Q: What is the target?

A: It is a type III secretion protein from Enterobacterales, or possibly one domain of it.

Q: Here is the target sequence: MMTNFPDAVQQLFRRLSLEEPKDNSGLVSLKVGEQGIHITEYPKNKILMFCHIDQAKIDGIPVLFQQNMFSEISLKPILAQEDVNHDWVLWNRQDLNKSSVESLYQQLELLSYSSDQILSGDVTAGKKIPSQGMTMSTRHWYQS

The starting binder is this antibody Fv: VH: QITLKESGPTLVKPTQTLTLTCTVSGFSLTDYDVHWIRQPPGKALEWLGVIYLDGDKEYNAAFMSRLTITKDNSKNQVVLTMNNMDPVDTATYYCARDTPFRPVFVYWGQGTLVTVSS VL: DIQMTQSPSSLSASVGDRVTITCKASQDIKKYLAWYQQKPGKAPKLLIYDATNRVTGVPDRFSGSGYGTDFTFTISSLQPEDIATYFCQQAFSPPFTFGQGTKLEIK

Modelled complex:
Amino acid sequence: MMTNFPDAVQQLFRRLSLEEPKDNSGLVSLKVGEQGIHITEYPKNKILMFCHIDQAKIDGIPVLFQQNMFSEISLKPILAQEDVNHDWVLWNRQDLNKSSVESLYQQLELLSYSSDQILSGDVTAGKKIPSQGMTMSTRHWYQS
Amino acid sequence: QITLKESGPTLVKPTQTLTLTCTVSGFSLTDYDVHWIRQPPGKALEWLGVIYLDGDKEYNAAFMSRLTITKDNSKNQVVLTMNNMDPVDTATYYCARDTPFRPVFVYWGQGTLVTVSS
Amino acid sequence: DIQMTQSPSSLSASVGDRVTITCKASQDIKKYLAWYQQKPGKAPKLLIYDATNRVTGVPDRFSGSGYGTDFTFTISSLQPEDIATYFCQQAFSPPFTFGQGTKLEIK
Repeated sequence: MMTNFPDAVQQLFRRLSLEEPKDNSGLVSLKVGEQGIHITEYPKNKILMFCHIDQAKIDGIPVLFQQNMFSEISLKPILAQEDVNHDWVLWNRQDLNKSSVESLYQQLELLSYSSDQILSGDVTAGKKIPSQGMTMSTRHWYQS
Repeated sequence: QITLKESGPTLVKPTQTLTLTCTVSGFSLTDYDVHWIRQPPGKALEWLGVIYLDGDKEYNAAFMSRLTITKDNSKNQVVLTMNNMDPVDTATYYCARDTPFRPVFVYWGQGTLVTVSS
Repeated sequence: DIQMTQSPSSLSASVGDRVTITCKASQDIKKYLAWYQQKPGKAPKLLIYDATNRVTGVPDRFSGSGYGTDFTFTISSLQPEDIATYFCQQAFSPPFTFGQGTKLEIK
């Protein structure tokens, strides 16, 4: 069971076979391929993971479909435009104090998979993506 | 277009229970957190609590004993219930949506003034 | 709870003047401070987030600075439409708390 954000990051990085970040009190970043994925605690006691999506990639996806494409799965990624600065982000969230190393890994993997679907341009409304037990490509994670 | 609108009684007697409904449009309650905030006449805003996209809740400790926030995702409604109302609870009540990454409030309802008096 | 104290409580200034309002947090809130404008009978309008960042569409004359406990909000050249009450909000930890406000009037 995770007790705080630094502990959660430490165990996740160990699970990924990555060196622990020297400072993980605020925001932690990872990469797979060209994807940058960021991890932070927000709101208190929740683990937020997110990545930025280029505006050019968004222009090919109807706004109504963006909000529905992940609506029925656990650790649902949400594609949203941030209201204060108009940046496009893909993000998901879970409770820190109910999380495990495996659920954090699943959150990360699902976010990465969903980002790949958007970046490839192979996204359709109502299309379900795998959840728990999903068959994802082997990921090679590294620190940015 | 993103909107929030508060509805419910505008006059409540002391000791009664207040129930206010926030009806949202232009976003899904399964994607965003919604907060309740009040403003007594001529005074600072007071944060009451939040219902998270997953249905989890957090309340201001000052109101926690008499405050309940619930929602119905399919009806686009968030409901505030506050027991044992007192004249000091007279205020304009707002529902508001934060941003995805910050507890700052871009979208507010128009607010509803609730007067608590005999 | 984190207390937010604003100064001054009211302010009178002329069109074109530089206006400065301060906000002090009772503990370190890092950059997590917002500034709002509220006109009578209206809901607040968010102007500044993370102490220094303008919300998209907010005029350049509005700015914020500070980190930790001491924060400043500035209107570089006051316009007639800027008559309002301004207040800060800490966005660091719940319960999220607001300053008492500064009522801005035109001379």

Where does it sit?

A: It covers target strands carrying Y42, K46, L48, E82, W91 and R93, along with loop residues such as K76, D83 and V84. All structures and binding outcomes here are computed predictions, and none is measured. Numbering is sequential along each chain, with no antibody scheme. Binder residues are marked VH or VL, and unmarked ones belong to the target.

Q: What does VH D54N do?

A: VH D54, in CDR-H2, forms a salt bridge with K46 and lies near the like-charged D95. The substitution is predicted to impair binding severely, and the start remains the parent. The variant cannot be placed reliably on the target. Attraction to the lysine probably matters more than any relief from repulsion by D95.

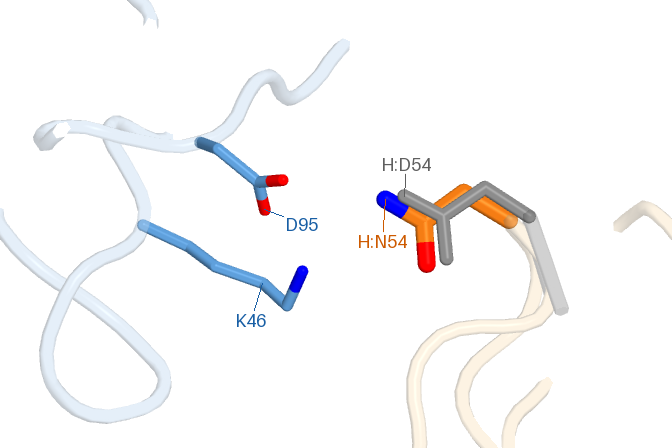
VH D54N laid onto the parent's pose, with the old side chain gray, the new one orange and target K46 and D95 blue. The close-ups each come from a single predicted structure, whose polar contacts are dashed; only those that persist from model to model count as bonds in the text.

Q: How does VH R97I fare?

A: VH R97, at the base of CDR-H3, makes a salt bridge with D83. Isoleucine is predicted to impair binding greatly, so it is dropped. No dependable pose emerges, plausibly because a short hydrocarbon side chain offers the aspartate neither charge nor a hydrogen bond.

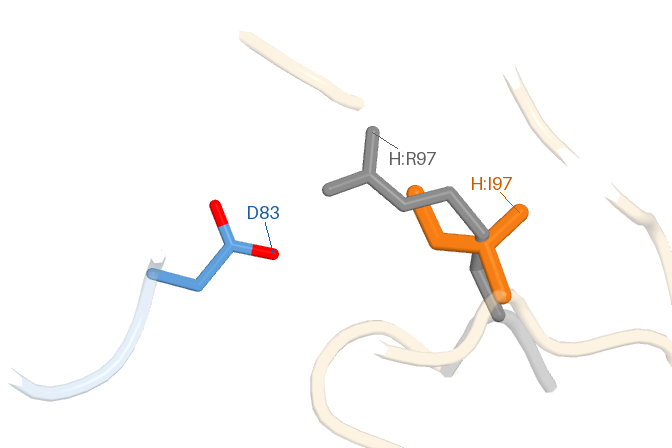
VH R97I beside target D83.

Q: And a polar residue there, VH R97N?

A: This replaces the same partner of D83. Again the step is predicted to impair binding sharply, and the parent stands. The placement is uncertain here too. Asparagine can donate hydrogen bonds, but it likely lacks the reach and positive charge this spot needs.

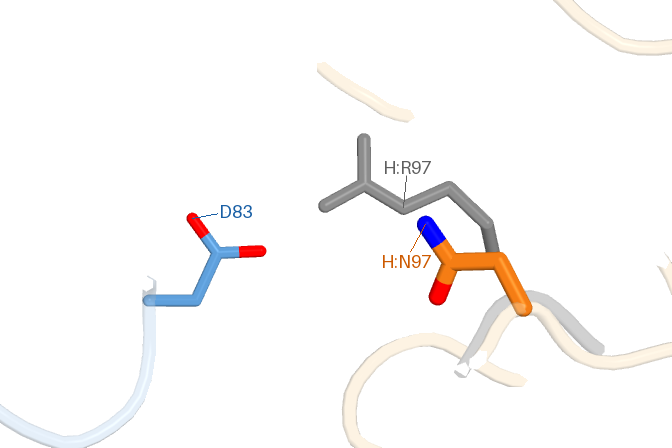
VH R97N beside target D83.

Q: What about VL Y49H?

A: VL Y49 is a framework residue resting against V84. Histidine is predicted to impair binding by a wide margin, so tyrosine stays. Without a trustworthy pose the reason is tentative, but a smaller, more polar ring may cover the valine poorly.

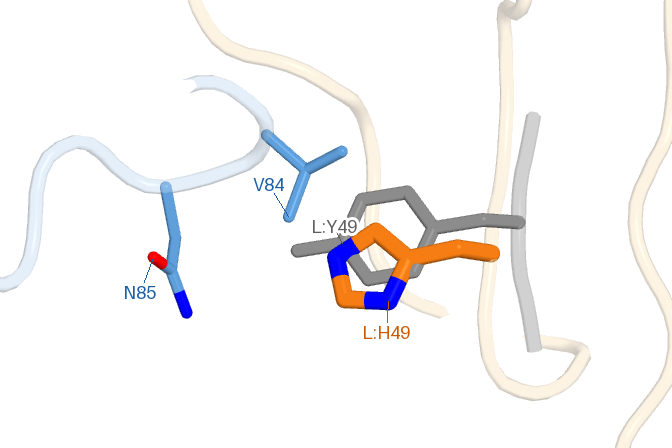
VL Y49H with target V84 and N85.

Q: What happens with VH R102I?

A: VH R102, in CDR-H3, has a backbone hydrogen bond to Y42 and a salt bridge with E82. The change is predicted to impair binding heavily and is set aside. No convincing arrangement of the complex results. The lost charge may matter, or the branched isoleucine may distort the loop.

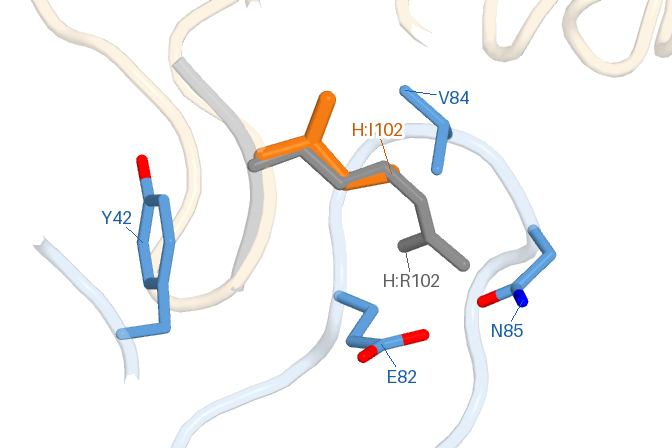
VH R102I among target Y42, E82, V84 and N85.

Q: And VL P94A?

A: VL P94, in CDR-L3, has no lasting contact with the target. Alanine is predicted to improve binding, and this variant becomes the parent. The new residue has no lasting contact either, so contacts do not explain the gain. Removing proline's constraint might let the loop settle differently.

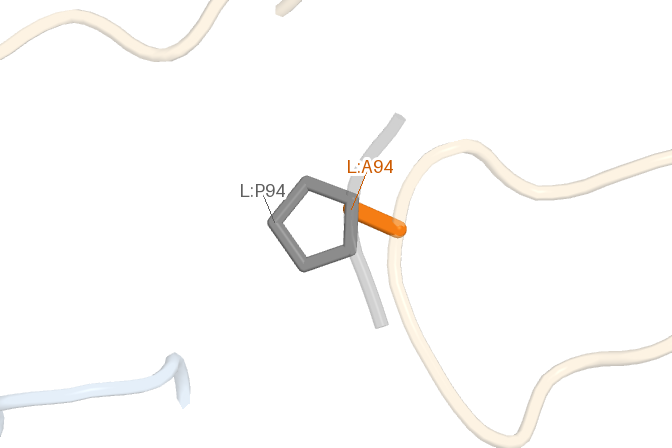
VL P94A, with no target residue near enough to draw.

Q: What comes of VH D33E?

A: VH D33, in CDR-H1, forms a salt bridge with R93. The longer acid is predicted to improve binding and joins VL P94A in the parent. It keeps that bridge while its neighbors rearrange. VH Y32 now meets A80 and hydrogen-bonds to the Q81 backbone, and VH R102 leans on Y42. The bridges from VH D31 to K76 and VH R102 to E82 disappear, as does the contact of VH Y52 with K46. The gain may come from this overall trade.

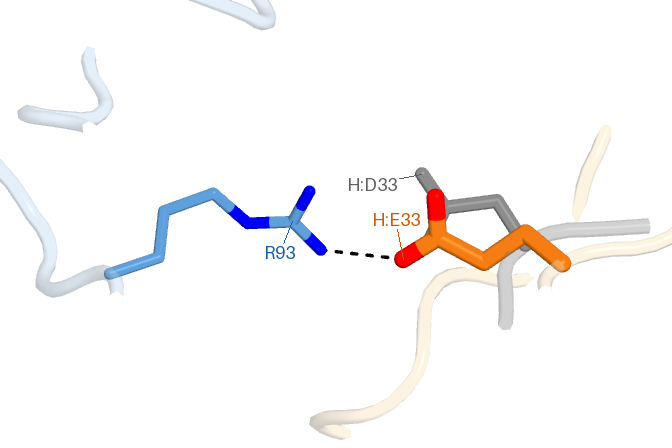
VH D33E beside target R93.

Q: How about VH D31S?

A: In this parent, VH D31 of CDR-H1 lies against I78. Predicted binding is essentially unchanged, so the aspartate is retained. Serine only grazes I78, L79, A80 and W91, which suggests that the acid contributes little in this pose.

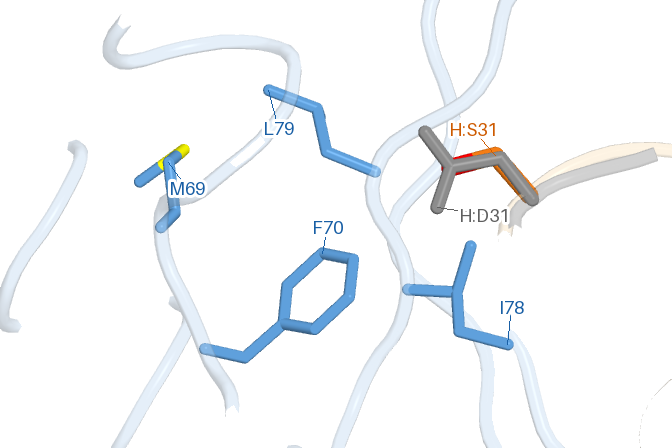
VH D31S with target M69, F70, I78 and L79.

Q: What does VH P103F do?

A: VH P103, in CDR-H3, sits against Y42. Phenylalanine is predicted to impair binding and is not kept. It finds no stable contact, and the binder shifts. VH R102 regains its bridge to E82, but VH D31 leaves I78, VH Y52 leaves P43 and VH D54 loses its bridge to K46. The compact proline probably shapes the loop to fit against Y42.

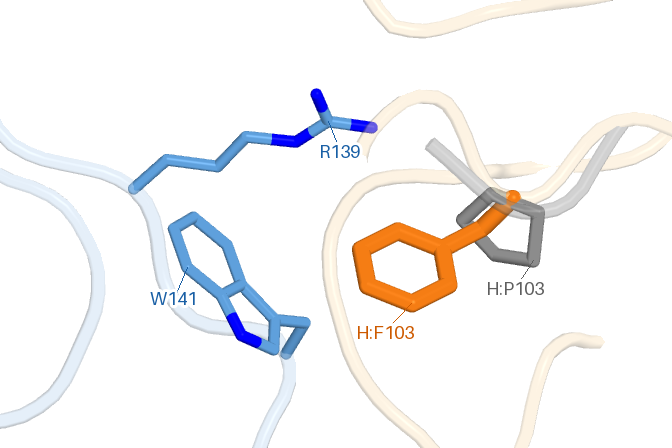
VH P103F with target R139 and W141, the parent laid onto the new pose.

Q: What about VH E33D + VH P100G?

A: VH E33 pairs with R93, while VH P100 in CDR-H3 rests on W91. Together the substitutions are predicted to improve binding, giving a new parent. The restored aspartate still pairs with R93, and the glycine adds a backbone hydrogen bond to it. In the shifted pose, VH T30 and VH D31 engage K76 and VH Y52 returns to K46, while the CDR-H1 contacts with I78, A80 and Q81 are lost.

Only VH P100G separates this design from the earlier, lower-ranked VL P94A parent, so glycine earns credit. Its flexibility likely lets the backbone approach R93.

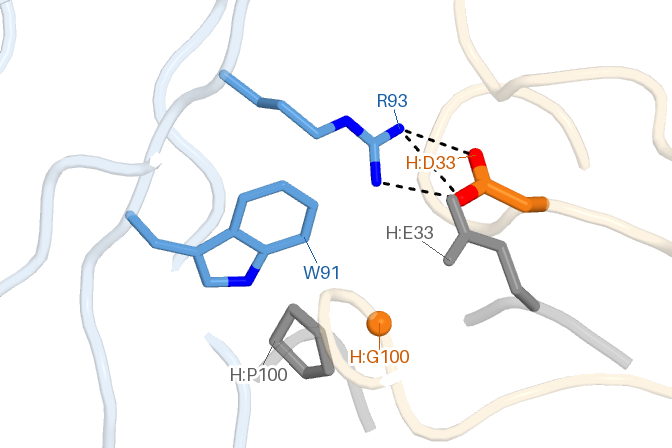
VH E33D + VH P100G with target W91 and R93.

Q: And VL Y32K + VL Y49L?

A: VL Y32, in CDR-L1, touches Y42, and VL Y49 covers V84 and hydrogen-bonds to N85. This step is predicted to impair binding drastically, and both tyrosines stay. The binder adopts a different pose, in which lysine just brushes L27 and leucine meets V84 without the bond to N85. Losing either aromatic ring could be responsible.

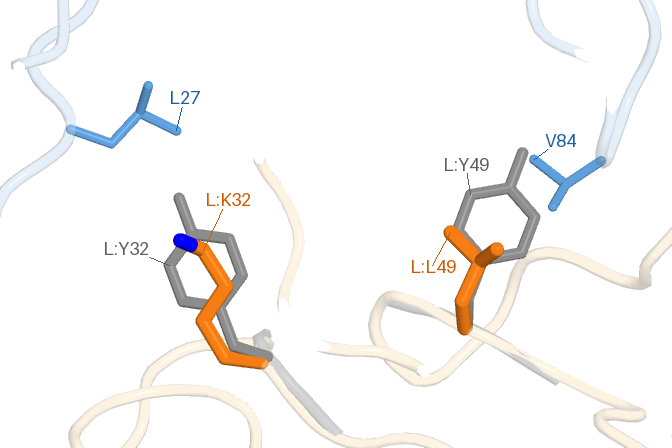
VL Y32K + VL Y49L with target L27 and V84, the parent laid onto the new pose.

Q: How does VH F101I + VL F92L fare?

A: VH F101, in CDR-H3, nestles among Y42, L48, E82, V89 and W91. VL F92, in CDR-L3, shares a backbone-to-backbone hydrogen bond with K44. Binding is predicted to stay about level, so the parent is kept. Isoleucine still reaches L48, E82 and W91, and leucine preserves the bond to K44. A sizeable hydrophobic residue may suffice at the first position, while the backbone bond at the second presumably depends little on the side chain.

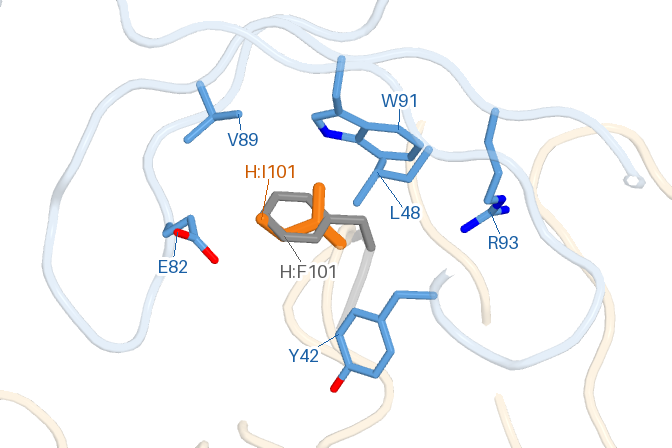
VH F101I among target Y42, L48, E82, V89, W91 and R93.

Q: What happens with VH Y107N + VL A91I?

A: VH Y107, at the end of CDR-H3, lies against D83 and hydrogen-bonds to it. VL A91, in CDR-L3, skims Y42 and P43. The pair is predicted to impair binding strongly and is discarded. Asparagine hardly reaches D83, and isoleucine still only skims its neighbors. Elsewhere VH F101 gains contact with F50, VL D50 with Y42 and VL F92 with K44, while VH L53 loses W91. A looser hold on D83 is a plausible cause, though crowding by the isoleucine cannot be excluded.

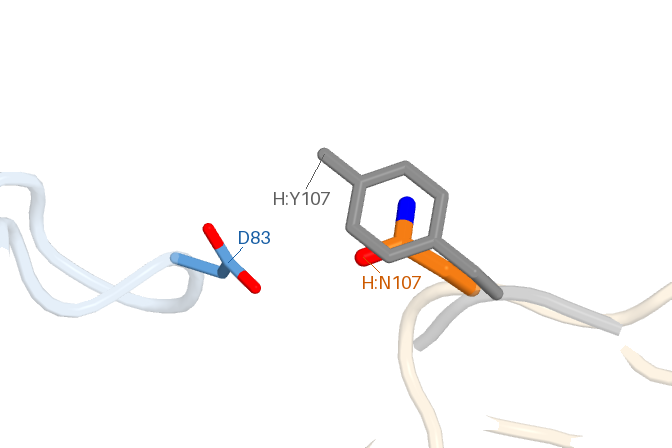
VH Y107N beside target D83.

Q: And VH F101P?

A: This removes the ring that contacts Y42, L48, E82, V89 and W91. Proline is predicted to impair binding severely, leaving the parent in place. It touches only Y42 and L48. The pose also moves, taking VH T30 and VH D31 off K76 and VH R102 off Y42. Since isoleucine is tolerated in its paired step, proline probably fills too little of this patch or bends the backbone unfavorably.

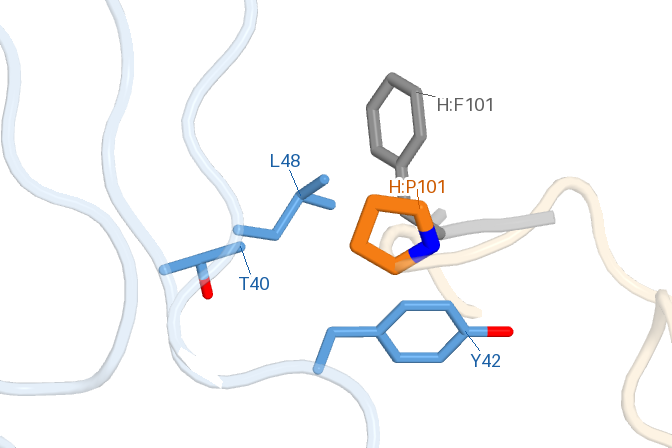
VH F101P with target T40, Y42 and L48, the parent laid onto the new pose.

Q: What does VH V104I do?

A: VH V104, in CDR-H3, makes no consistent target contact. The predicted effect on binding is neutral, and valine remains. Isoleucine comes just within reach of V84, apparently too lightly to matter.

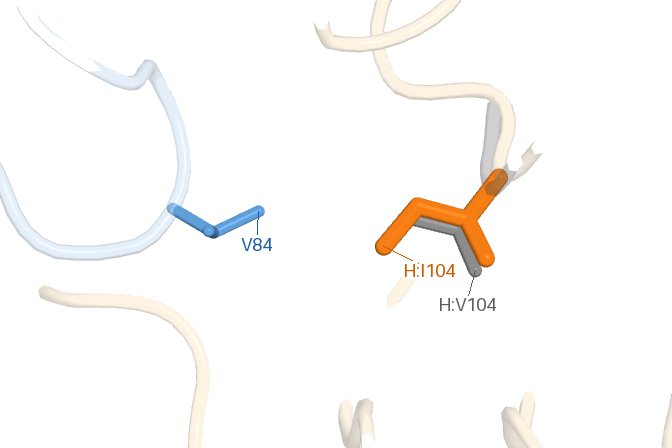
VH V104I near target V84.

Q: What about VH R97Y?

A: VH R97 still forms its salt bridge with D83. Tyrosine is predicted to impair binding greatly and is not adopted. It does hydrogen-bond to D83, but VH Y107 loses its own bond there, while VH D31 picks up I78. Taken with the isoleucine and asparagine variants, this suggests that D83 needs a positively charged partner.

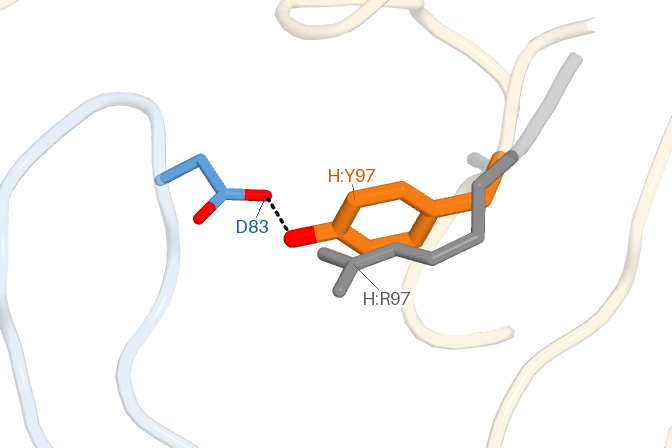
VH R97Y beside target D83.

Q: Which design ranks best overall?

A: It is the start with VH P100G + VL P94A, since VH D33E is reversed along the way. The combination is predicted to improve binding greatly over the start, and its interface is modelled with confidence.

Its sequence is: VH: QITLKESGPTLVKPTQTLTLTCTVSGFSLTDYDVHWIRQPPGKALEWLGVIYLDGDKEYNAAFMSRLTITKDNSKNQVVLTMNNMDPVDTATYYCARDTGFRPVFVYWGQGTLVTVSS VL: DIQMTQSPSSLSASVGDRVTITCKASQDIKKYLAWYQQKPGKAPKLLIYDATNRVTGVPDRFSGSGYGTDFTFTISSLQPEDIATYFCQQAFSAPFTFGQGTKLEIK

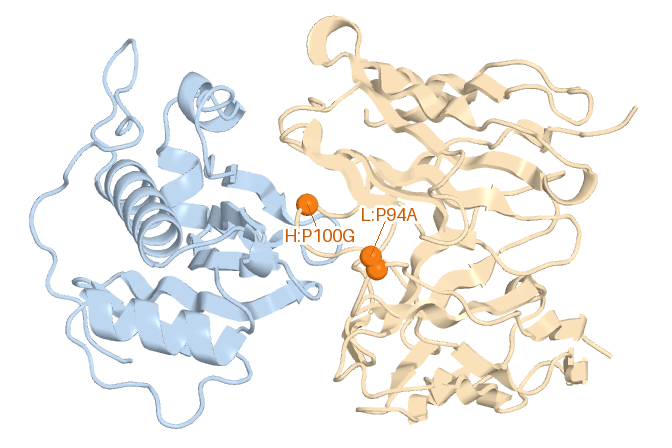
The whole final complex, with the target pale blue, the binder pale orange and the side chains that differ from the start as orange spheres.

Q: What does this target want from a binder?

A: The predictions favor complementary charges around a hydrophobic patch. D83 is best served by arginine at VH 97, probably helped by tyrosine at VH 107. R93 takes an acid of either length at VH 33 and a backbone hydrogen bond from glycine at VH 100. Aspartate at VH 54 and arginine at VH 102 are also preferred, although their salt bridges do not persist in every favorable pose.

The patch around L48 and W91 suits a bulky hydrophobic residue at VH 101, either phenylalanine or apparently isoleucine. Proline at VH 103 fits against Y42, and tyrosine at VL 49 fits V84 and N85. Tyrosine at VL 32 may help too, though it is changed only in a pair. Alanine is preferred to proline at VL 94 despite having no steady contact.

The predictions argue against neutralizing VH D54, VH R97 or VH R102, shrinking the contacting tyrosines, placing proline at VH 101, or putting a large ring at VH 103.